User: One tyrosine stands out in this site on ribonuclease H, the enzyme that cuts the RNA strand of RNA-DNA hybrids. How does the starting nanobody meet it?
Target sequence: MKKVSIYTDGACSGNPGDGGWGAILIYGNHEKEVSGFEKDTTNNRMELVAAINALKMLKEPCEVDLYSDSAYLVNGFLQNWVEKWKKNGWKTSNKEEVKNMELWQELDRLSNIHKIRWIKVKGHSDNEYNNRCDKLATDEIKKNSKK
Starting nanobody sequence: QVQLVESGGGLVQPGGSLRLSCAASGSNVSINTMGWYRQAPGKQRELVAHIFALGGTNYADSVKGRFTISRDNAKNTVYLQMNSLKPEDTAVYYCNEVTWSLPPTPGSDVSDYDSWGQGTQVTVSS

Structure prediction before any mutation:
């Protein structure tokens, strides 16, 4: 399998509000940037959307190191939230439907295609790729909110 | 095998409108990120718009506010509504899946081996 590094970030001007997301995919010395905008959304939703859209860029199964500053995204896999939700019919401890259920289900499907390591990074740090993803996401909000 | 057929181009006056269609077979436009691209003579092919599988869109700055990308999942078709057309929009327009083609090894050069259809010519002229 080809090995790819992916950095993702989501942003939202409110919660809810205008949202943006950005991702950078890296393979050797090759880089690919992708970003998007979504109205009436949340920061957590944008974090999931960024990861999903980045992974969908891959045309074949890959070994993926996925870097995110979102504890929400990363802990879904590192703390086995997704595994627990699959066992209990996608319900919280209060018997309510898991928030963003369809996005989590899509991430689960993608994690069965690709071999993914979920890596937590510190947000707003000296990590150049994470900072570039943040800029991609916030620029999407700026470009689309001026209308 | 994926086949994408662009249609709806033509000659139009400045300020006019056209709607381009991209009929897909062998690919499901509802689960893939789809894009419209354009290439003017002597220029590089450039992105015009994306429509993402989960909803959401992205536009080149030069077309934002004038062009709208959409899809009809039942017809497996992607559209580009082009309004307030300018001479600078004159180009061959192509649709394709938005994916990243990885070279065989990390040190290999990126190849532009993604297949492209014939495209549809849009000419904006008085």

Expert: The target's Y27 is met by the binder's CDR3, where W100, L102, P103 and P106 all lie against it. CDR2 covers a neighbouring patch through F52 and L54. Numbers simply count along each chain, not an antibody scheme. Every structure and binding outcome here is calculated; none has been measured.

User: Start with F52 in CDR2, which lies against the target's W21, V34, G36 and N53. Estimate whether F to I at position 52 improves, impairs, or maintains binding.

Expert: It likely impairs binding, by a plain margin in the predictions, so the parent sequence keeps F52. The model gives no reliable placement for the mutant, so its contacts can't be compared. One inference is that I, though still greasy, lacks the flat aromatic ring that F sets beside W21.

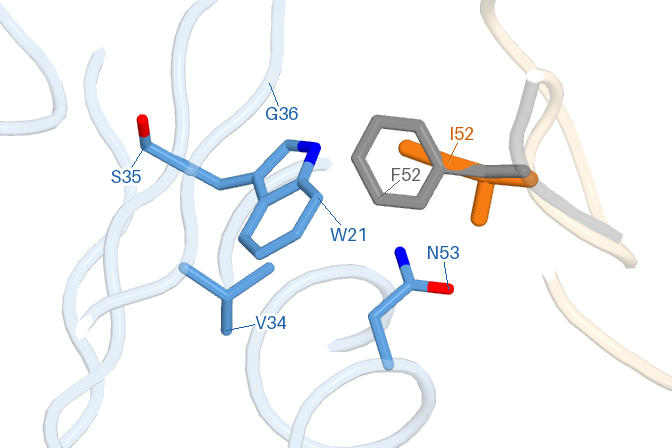
F to I at position 52, old side chain gray and new one orange, with target residues W21, V34, S35, G36 and N53 in blue. These views use one predicted model apiece and draw its polar contacts as dashes; some don't hold up in repeat predictions, and the text doesn't count them.

User: Now two CDR3 changes together: T to R at position 99 and W to F at position 100. T99 touches the target's K59. W100 covers L25, I26, Y27, H30, E31, K32 and M57, and pairs backbone to backbone with M57. How would they change the interaction with the target?

Expert: They would strengthen it, with a large predicted gain, and both changes enter the parent sequence. F100 keeps W100's contacts and the M57 backbone pairing, and also reaches V4 and L58. R99 still rests on K59, while the binder's E97 gains a salt bridge to that lysine. Perhaps the smaller aromatic ring fits better, but the mutant can't separate the two changes.

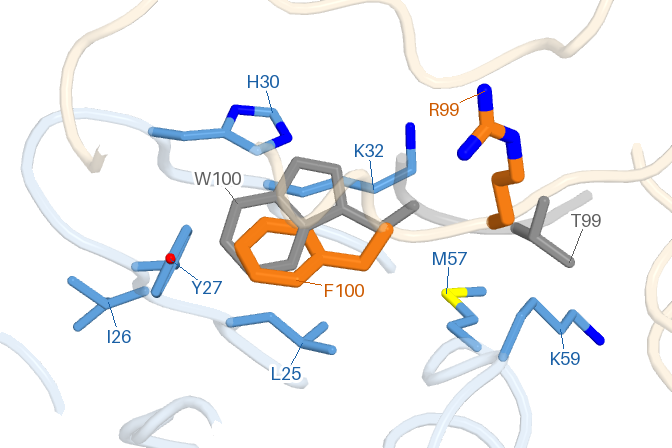
W to F at position 100 and T to R at position 99, with target residues L25, I26, Y27, H30, K32, M57 and K59.

User: Next, F to Q at position 100 with D to Y at position 112, also in CDR3. F100 has the broad contacts you just described, and D112 hydrogen-bonds to the target's H30 and forms a salt bridge with K32. Is binding preserved, improved, or reduced?

Expert: Reduced, and by a large predicted margin; the parent sequence stands. No dependable pose emerges for the mutant. The likely reason is a double loss: a polar Q replaces a greasy ring, and an uncharged Y replaces the acid facing K32. How much each contributes is unknown.

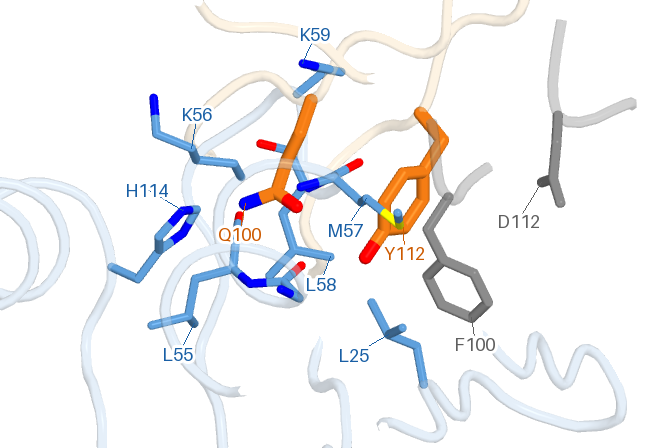
F to Q at position 100 and D to Y at position 112, laid onto the earlier pose, with target residues L25, A54, L55, K56, M57, L58, K59 and H114.

User: Take P to Y at position 103 with D to N at position 112. P103 lies on the target's Y27 and its backbone hydrogen-bonds there; D112 has the H30 and K32 contacts. Estimate the effect on binding.

Expert: The pair likely impairs binding, and the predicted drop is large, so neither change is kept. Y103 shifts to the target's K2 and loses the Y27 contacts, while N112 holds nothing steadily. The binder's D114 picks up a salt bridge with K32, which evidently doesn't compensate. Losing D112's negative charge is a plausible cause, but Y103 may contribute too.

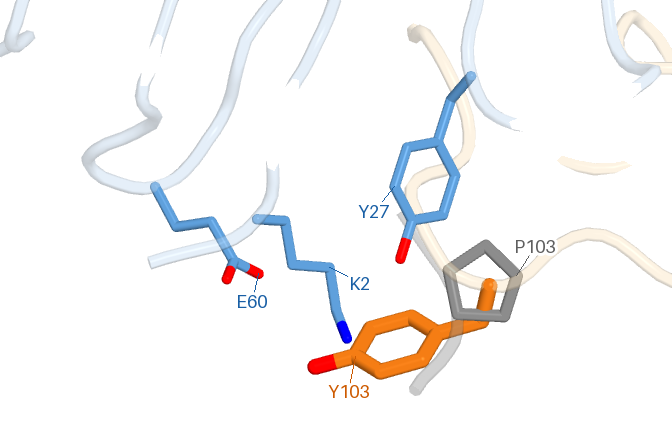
P to Y at position 103, with target residues K2, Y27 and E60.

User: How would F to R at position 100, alone, change the interaction? F100 still spans the target from V4 and L25 through K32 to M57 and L58.

Expert: It would weaken it, and the predicted loss is large. The parent sequence keeps F100. The modelled mutant has no trustworthy position, but a positive charge is probably a poor substitute for a greasy ring at a spot that includes K32.

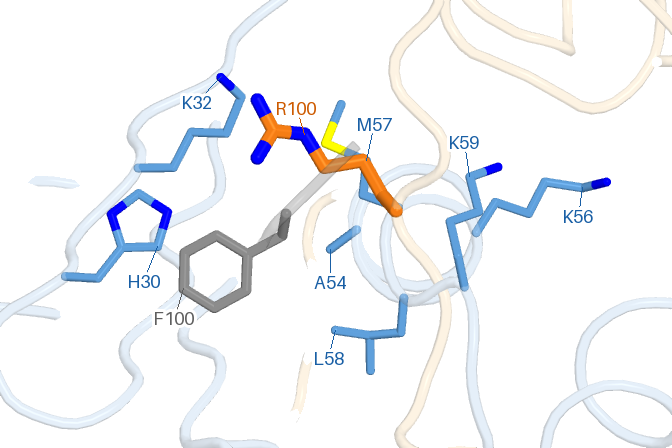
F to R at position 100, laid onto the earlier pose, with target residues H30, K32, A54, K56, M57, L58 and K59.

User: Back to CDR2: F to N at position 52, together with P to Y at position 106 in CDR3. In the parent sequence F52 touches the target's W21, S35 and N53, and P106 touches Y27. Is binding preserved, improved, or reduced?

Expert: Reduced, again by a large predicted margin, and the parent sequence is unchanged. The interface can't be placed with confidence. N is small and polar, so it likely gives up the greasy contact with W21, though P106Y could be responsible for some or all of the loss.

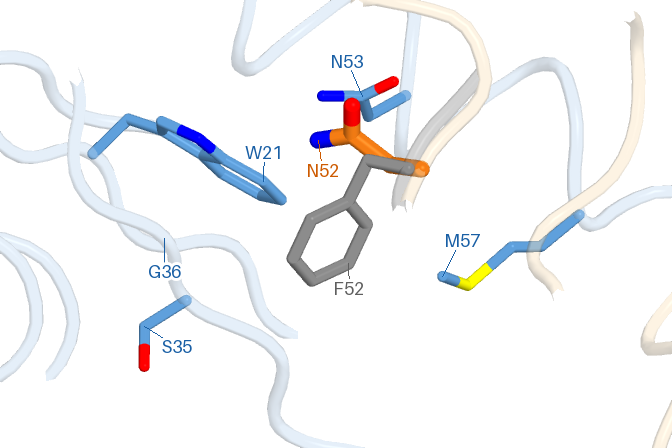
F to N at position 52, laid onto the earlier pose, with target residues W21, S35, G36, N53 and M57.

User: Consider L to F at position 54 in CDR2 with L to D at position 102 in CDR3. L54 lies on the target's V49, I52 and L103. L102 touches K2, Y27 and E60, and its backbone hydrogen-bonds to K2. Estimate the effect.

Expert: The combination likely impairs binding, with a large predicted loss, so both changes are dropped. F54 reaches I52, E102, L103 and E106, and D102 forms a salt bridge with K2. But D102 no longer lies on Y27, and E97 loses its salt bridge to K59. Trading a greasy side chain for a charged one beside Y27 is the likelier fault, though the mutant doesn't prove it.

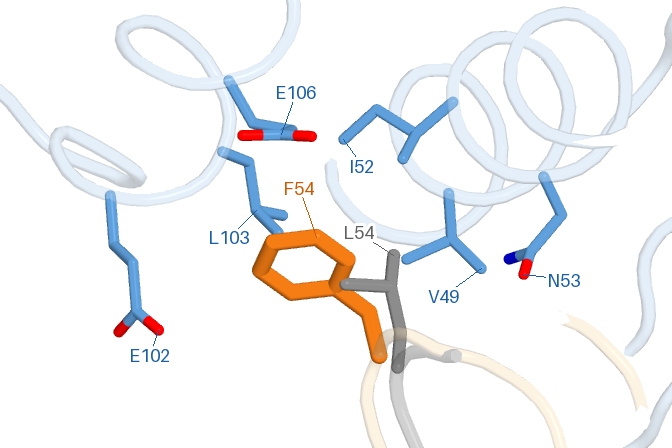
L to F at position 54, with target residues V49, I52, N53, E102, L103 and E106.

User: How would F to Y at position 52 with P to F at position 104 change the interaction? F52 has the W21, S35 and N53 contacts; P104, in CDR3, only grazes the target's K2 and Y27.

Expert: It would weaken it, with a large predicted drop, and the parent sequence remains. The mutant's pose is too uncertain to read. Y keeps the aromatic ring, so if position 52 is at fault, the added hydroxyl may be unwelcome there; the bulkier F104 is an equally open suspect.

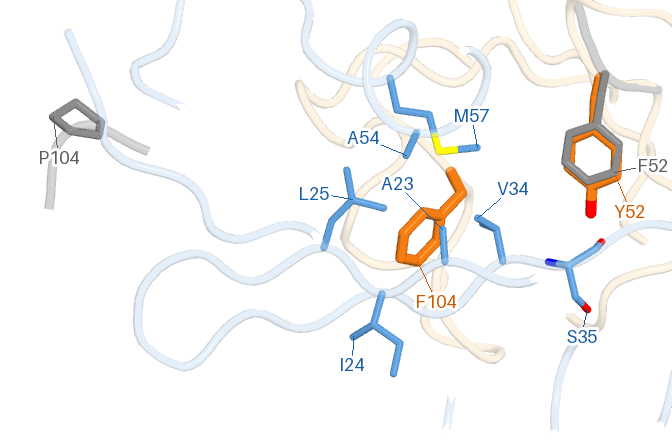
P to F at position 104 and F to Y at position 52, laid onto the earlier pose, with target residues A23, I24, L25, V34, S35, A54 and M57.

User: Now D to N at position 112 by itself, removing the partner of the target's H30 and K32. Is binding preserved, improved, or reduced?

Expert: Reduced, and the predicted loss is large even for this single change. The parent sequence keeps D112. The mutant has no dependable pose, but N is close to D in size and lacks its charge, so the lost salt bridge to K32 is the natural explanation. This change alone could also account for the earlier failure alongside P103Y.

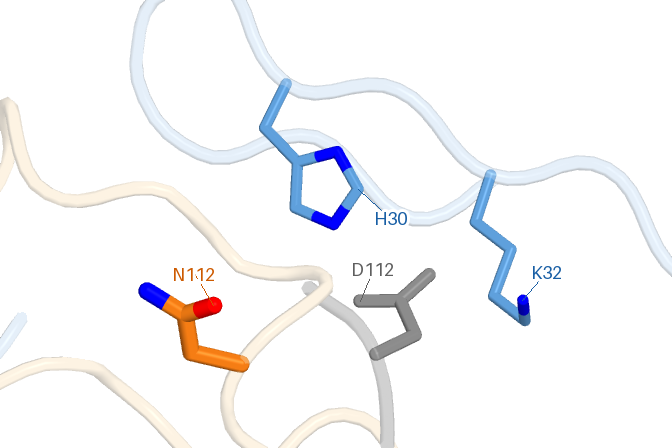
D to N at position 112, laid onto the earlier pose, with target residues H30 and K32.

User: Estimate F to H at position 52 with G to Y at position 107. F52 touches W21, S35 and N53; G107, in CDR3, is only marginally near the target's N29.

Expert: The two likely impair binding, by a large predicted margin, and the parent sequence carries on. No contacts can be read reliably. H is a more polar ring than F, which may suit the W21 patch less, but a large Y in place of G107 could also disturb the loop.

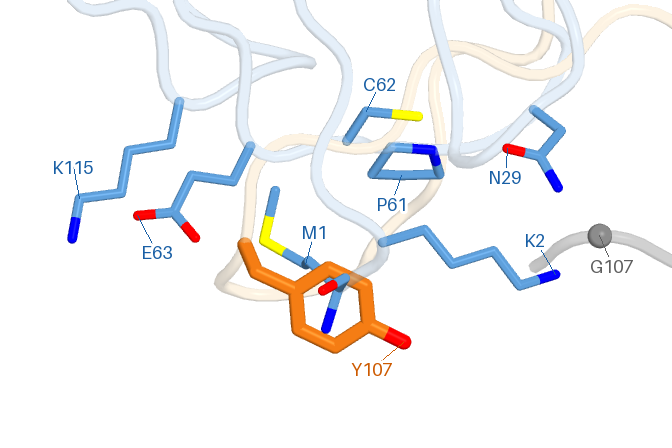
G to Y at position 107, laid onto the earlier pose, with target residues M1, K2, N29, P61, C62, E63 and K115.

User: How would N to H at position 32 in CDR1, with F to H at position 100, change things? N32 hydrogen-bonds to the target's K59, and F100 has its wide contact with L25 through K32, M57 and L58.

Expert: It would weaken the interaction, with a large predicted loss, so N32 and F100 both stay. The mutant's interface isn't resolved well enough to compare. H100 is aromatic but more polar than F, a likely handicap among greasy neighbours; the share owed to N32H is unknown.

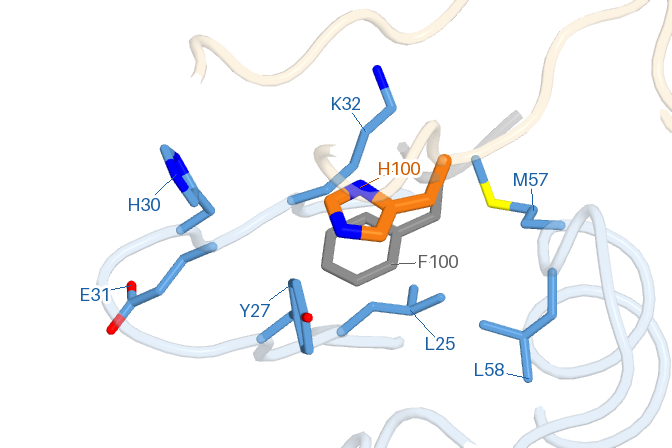
F to H at position 100, with target residues L25, Y27, H30, E31, K32, M57 and L58.

User: Next, R to Y at position 99 with L to Q at position 102. R99 rests on the target's K59, and L102 touches K2, Y27 and E60. Is binding preserved, improved, or reduced?

Expert: Reduced, by a large predicted margin; the parent sequence holds. Y99 lies on M57 and K59, but Q102 comes only loosely near H30, and E97's salt bridge to K59 disappears. Swapping greasy L102 for polar Q probably costs the Y27 contact, though R99Y isn't cleared.

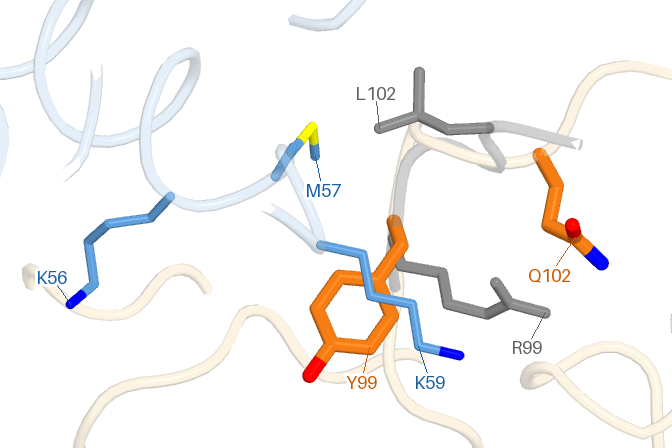
L to Q at position 102 and R to Y at position 99, the old binder laid onto the new pose, with target residues K56, M57 and K59.

User: Estimate F to W at position 100 with Y to S at position 113. F100 covers V4, L25 to Y27, H30 to K32, M57 and L58; Y113, in CDR3, is barely within reach of the target's K32.

Expert: The pair likely impairs binding, with a large predicted drop, so the parent sequence keeps both residues. W100 retains most contacts and the M57 backbone pairing, but loses V4 and L58, and E97 again loses K59. The larger ring may fit less well, although Y113S prevents a firm verdict.

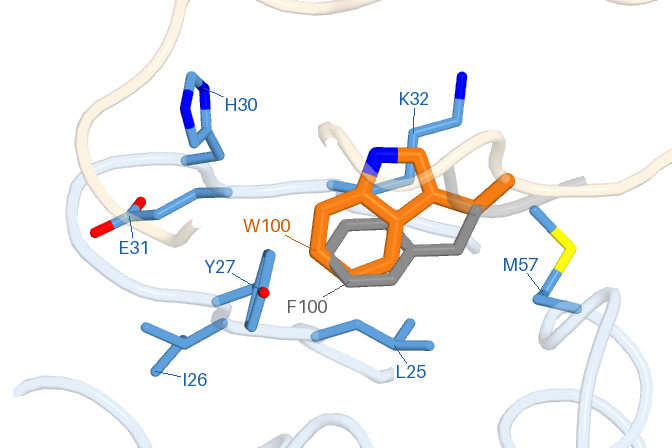
F to W at position 100, with target residues L25, I26, Y27, H30, E31, K32 and M57.

User: How would L to F at position 54 with N to Q at position 58, both in CDR2, change the interaction? L54 touches the target's V49, I52 and L103; N58 hydrogen-bonds to E140 and the backbone of S35.

Expert: They would strengthen it, by a plain predicted margin, and both changes join the parent sequence. F54 lies on I52, E102, L103 and E106, and its backbone hydrogen-bonds to R45. Q58 bonds to S35, and the binder's D61 gains a salt bridge with K143. The larger greasy surface of F54 is a plausible source of the gain, but Q58 may share it.

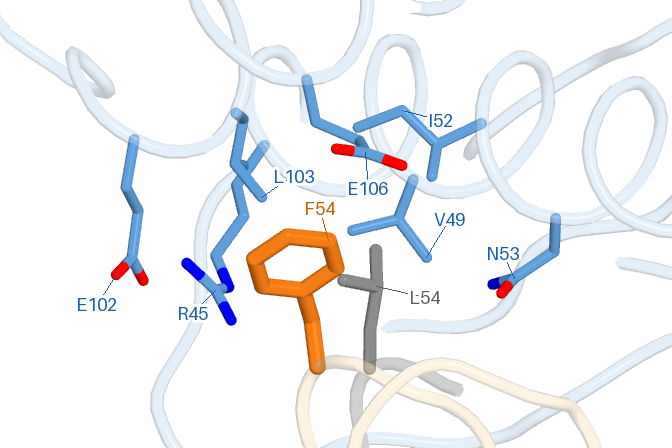
L to F at position 54, with target residues R45, V49, I52, N53, E102, L103 and E106.

User: Now P to E at position 103 alone, where P103 lies on the target's Y27 and its backbone hydrogen-bonds there. Is binding preserved, improved, or reduced?

Expert: Reduced, with a large predicted loss, and the parent sequence keeps P103. The model can't settle on a pose. A flexible, charged E probably replaces compact P poorly against an aromatic ring.

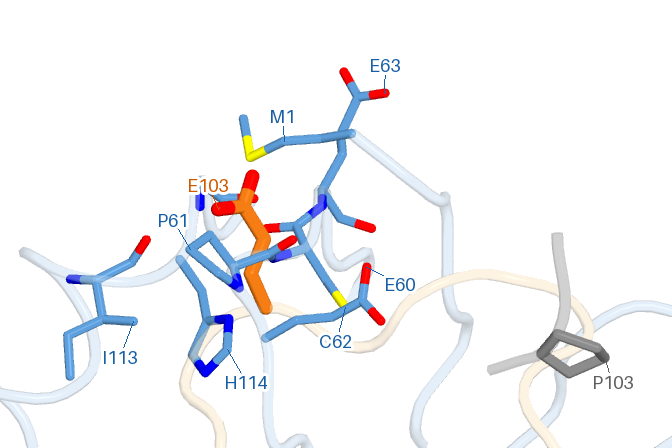
P to E at position 103, laid onto the earlier pose, with target residues M1, E60, P61, C62, E63, I113, H114 and K115.

User: Estimate G to S at position 56 in CDR2. G56 makes only slight contact with the target's F37 and E38.

Expert: It likely improves binding, by a plain predicted margin, and S56 enters the parent sequence. S56 hydrogen-bonds to W21 and E38 and lies on W21. As this is the only change, the gain is its own, most likely because a small polar side chain now reaches partners that G has no side chain to meet.

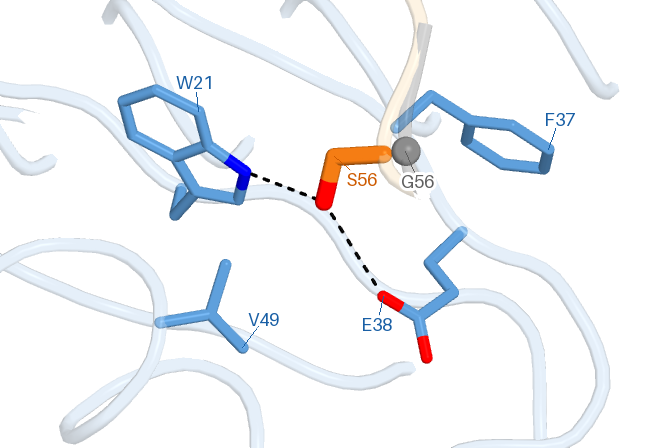
G to S at position 56, with target residues W21, F37, E38 and V49.

User: Which design comes out best overall, and what does this target want from a binder?

Expert: The best-predicted design is this parent sequence, carrying R99, F100, F54, Q58 and S56, and it is predicted to bind far better than the start.
Final nanobody sequence: QVQLVESGGGLVQPGGSLRLSCAASGSNVSINTMGWYRQAPGKQRELVAHIFAFGSTQYADSVKGRFTISRDNAKNTVYLQMNSLKPEDTAVYYCNEVRFSLPPTPGSDVSDYDSWGQGTQVTVSS

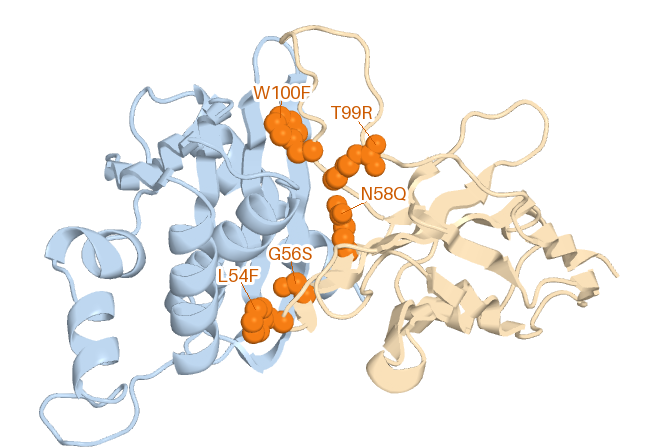
The whole final complex, target pale blue and binder pale orange, with the side chains that differ from the start as orange spheres.

The predictions favor a greasy CDR3 centre. Position 100 wants F against the target's Y27 and M57: R fails alone, Q and H fail in company, and W looks inferior, though never tested alone. Position 103 favors P, since E fails alone. Position 102 seems to want greasy L, with D and Q both losing in mixed mutants.

Beside that centre, keep the acid at 112 for the target's K32; N fails even alone. In CDR2, F at 52 suits the W21 patch, and I is worse alone. F at 54 and Q at 58 are favored as a pair, and S at 56 on its own merit. R99 arrived with F100, so its value is unproven. Avoid polar or charged residues in the greasy centre, and avoid removing the negative charge that faces K32. Whether any of these designs really binds remains unknown.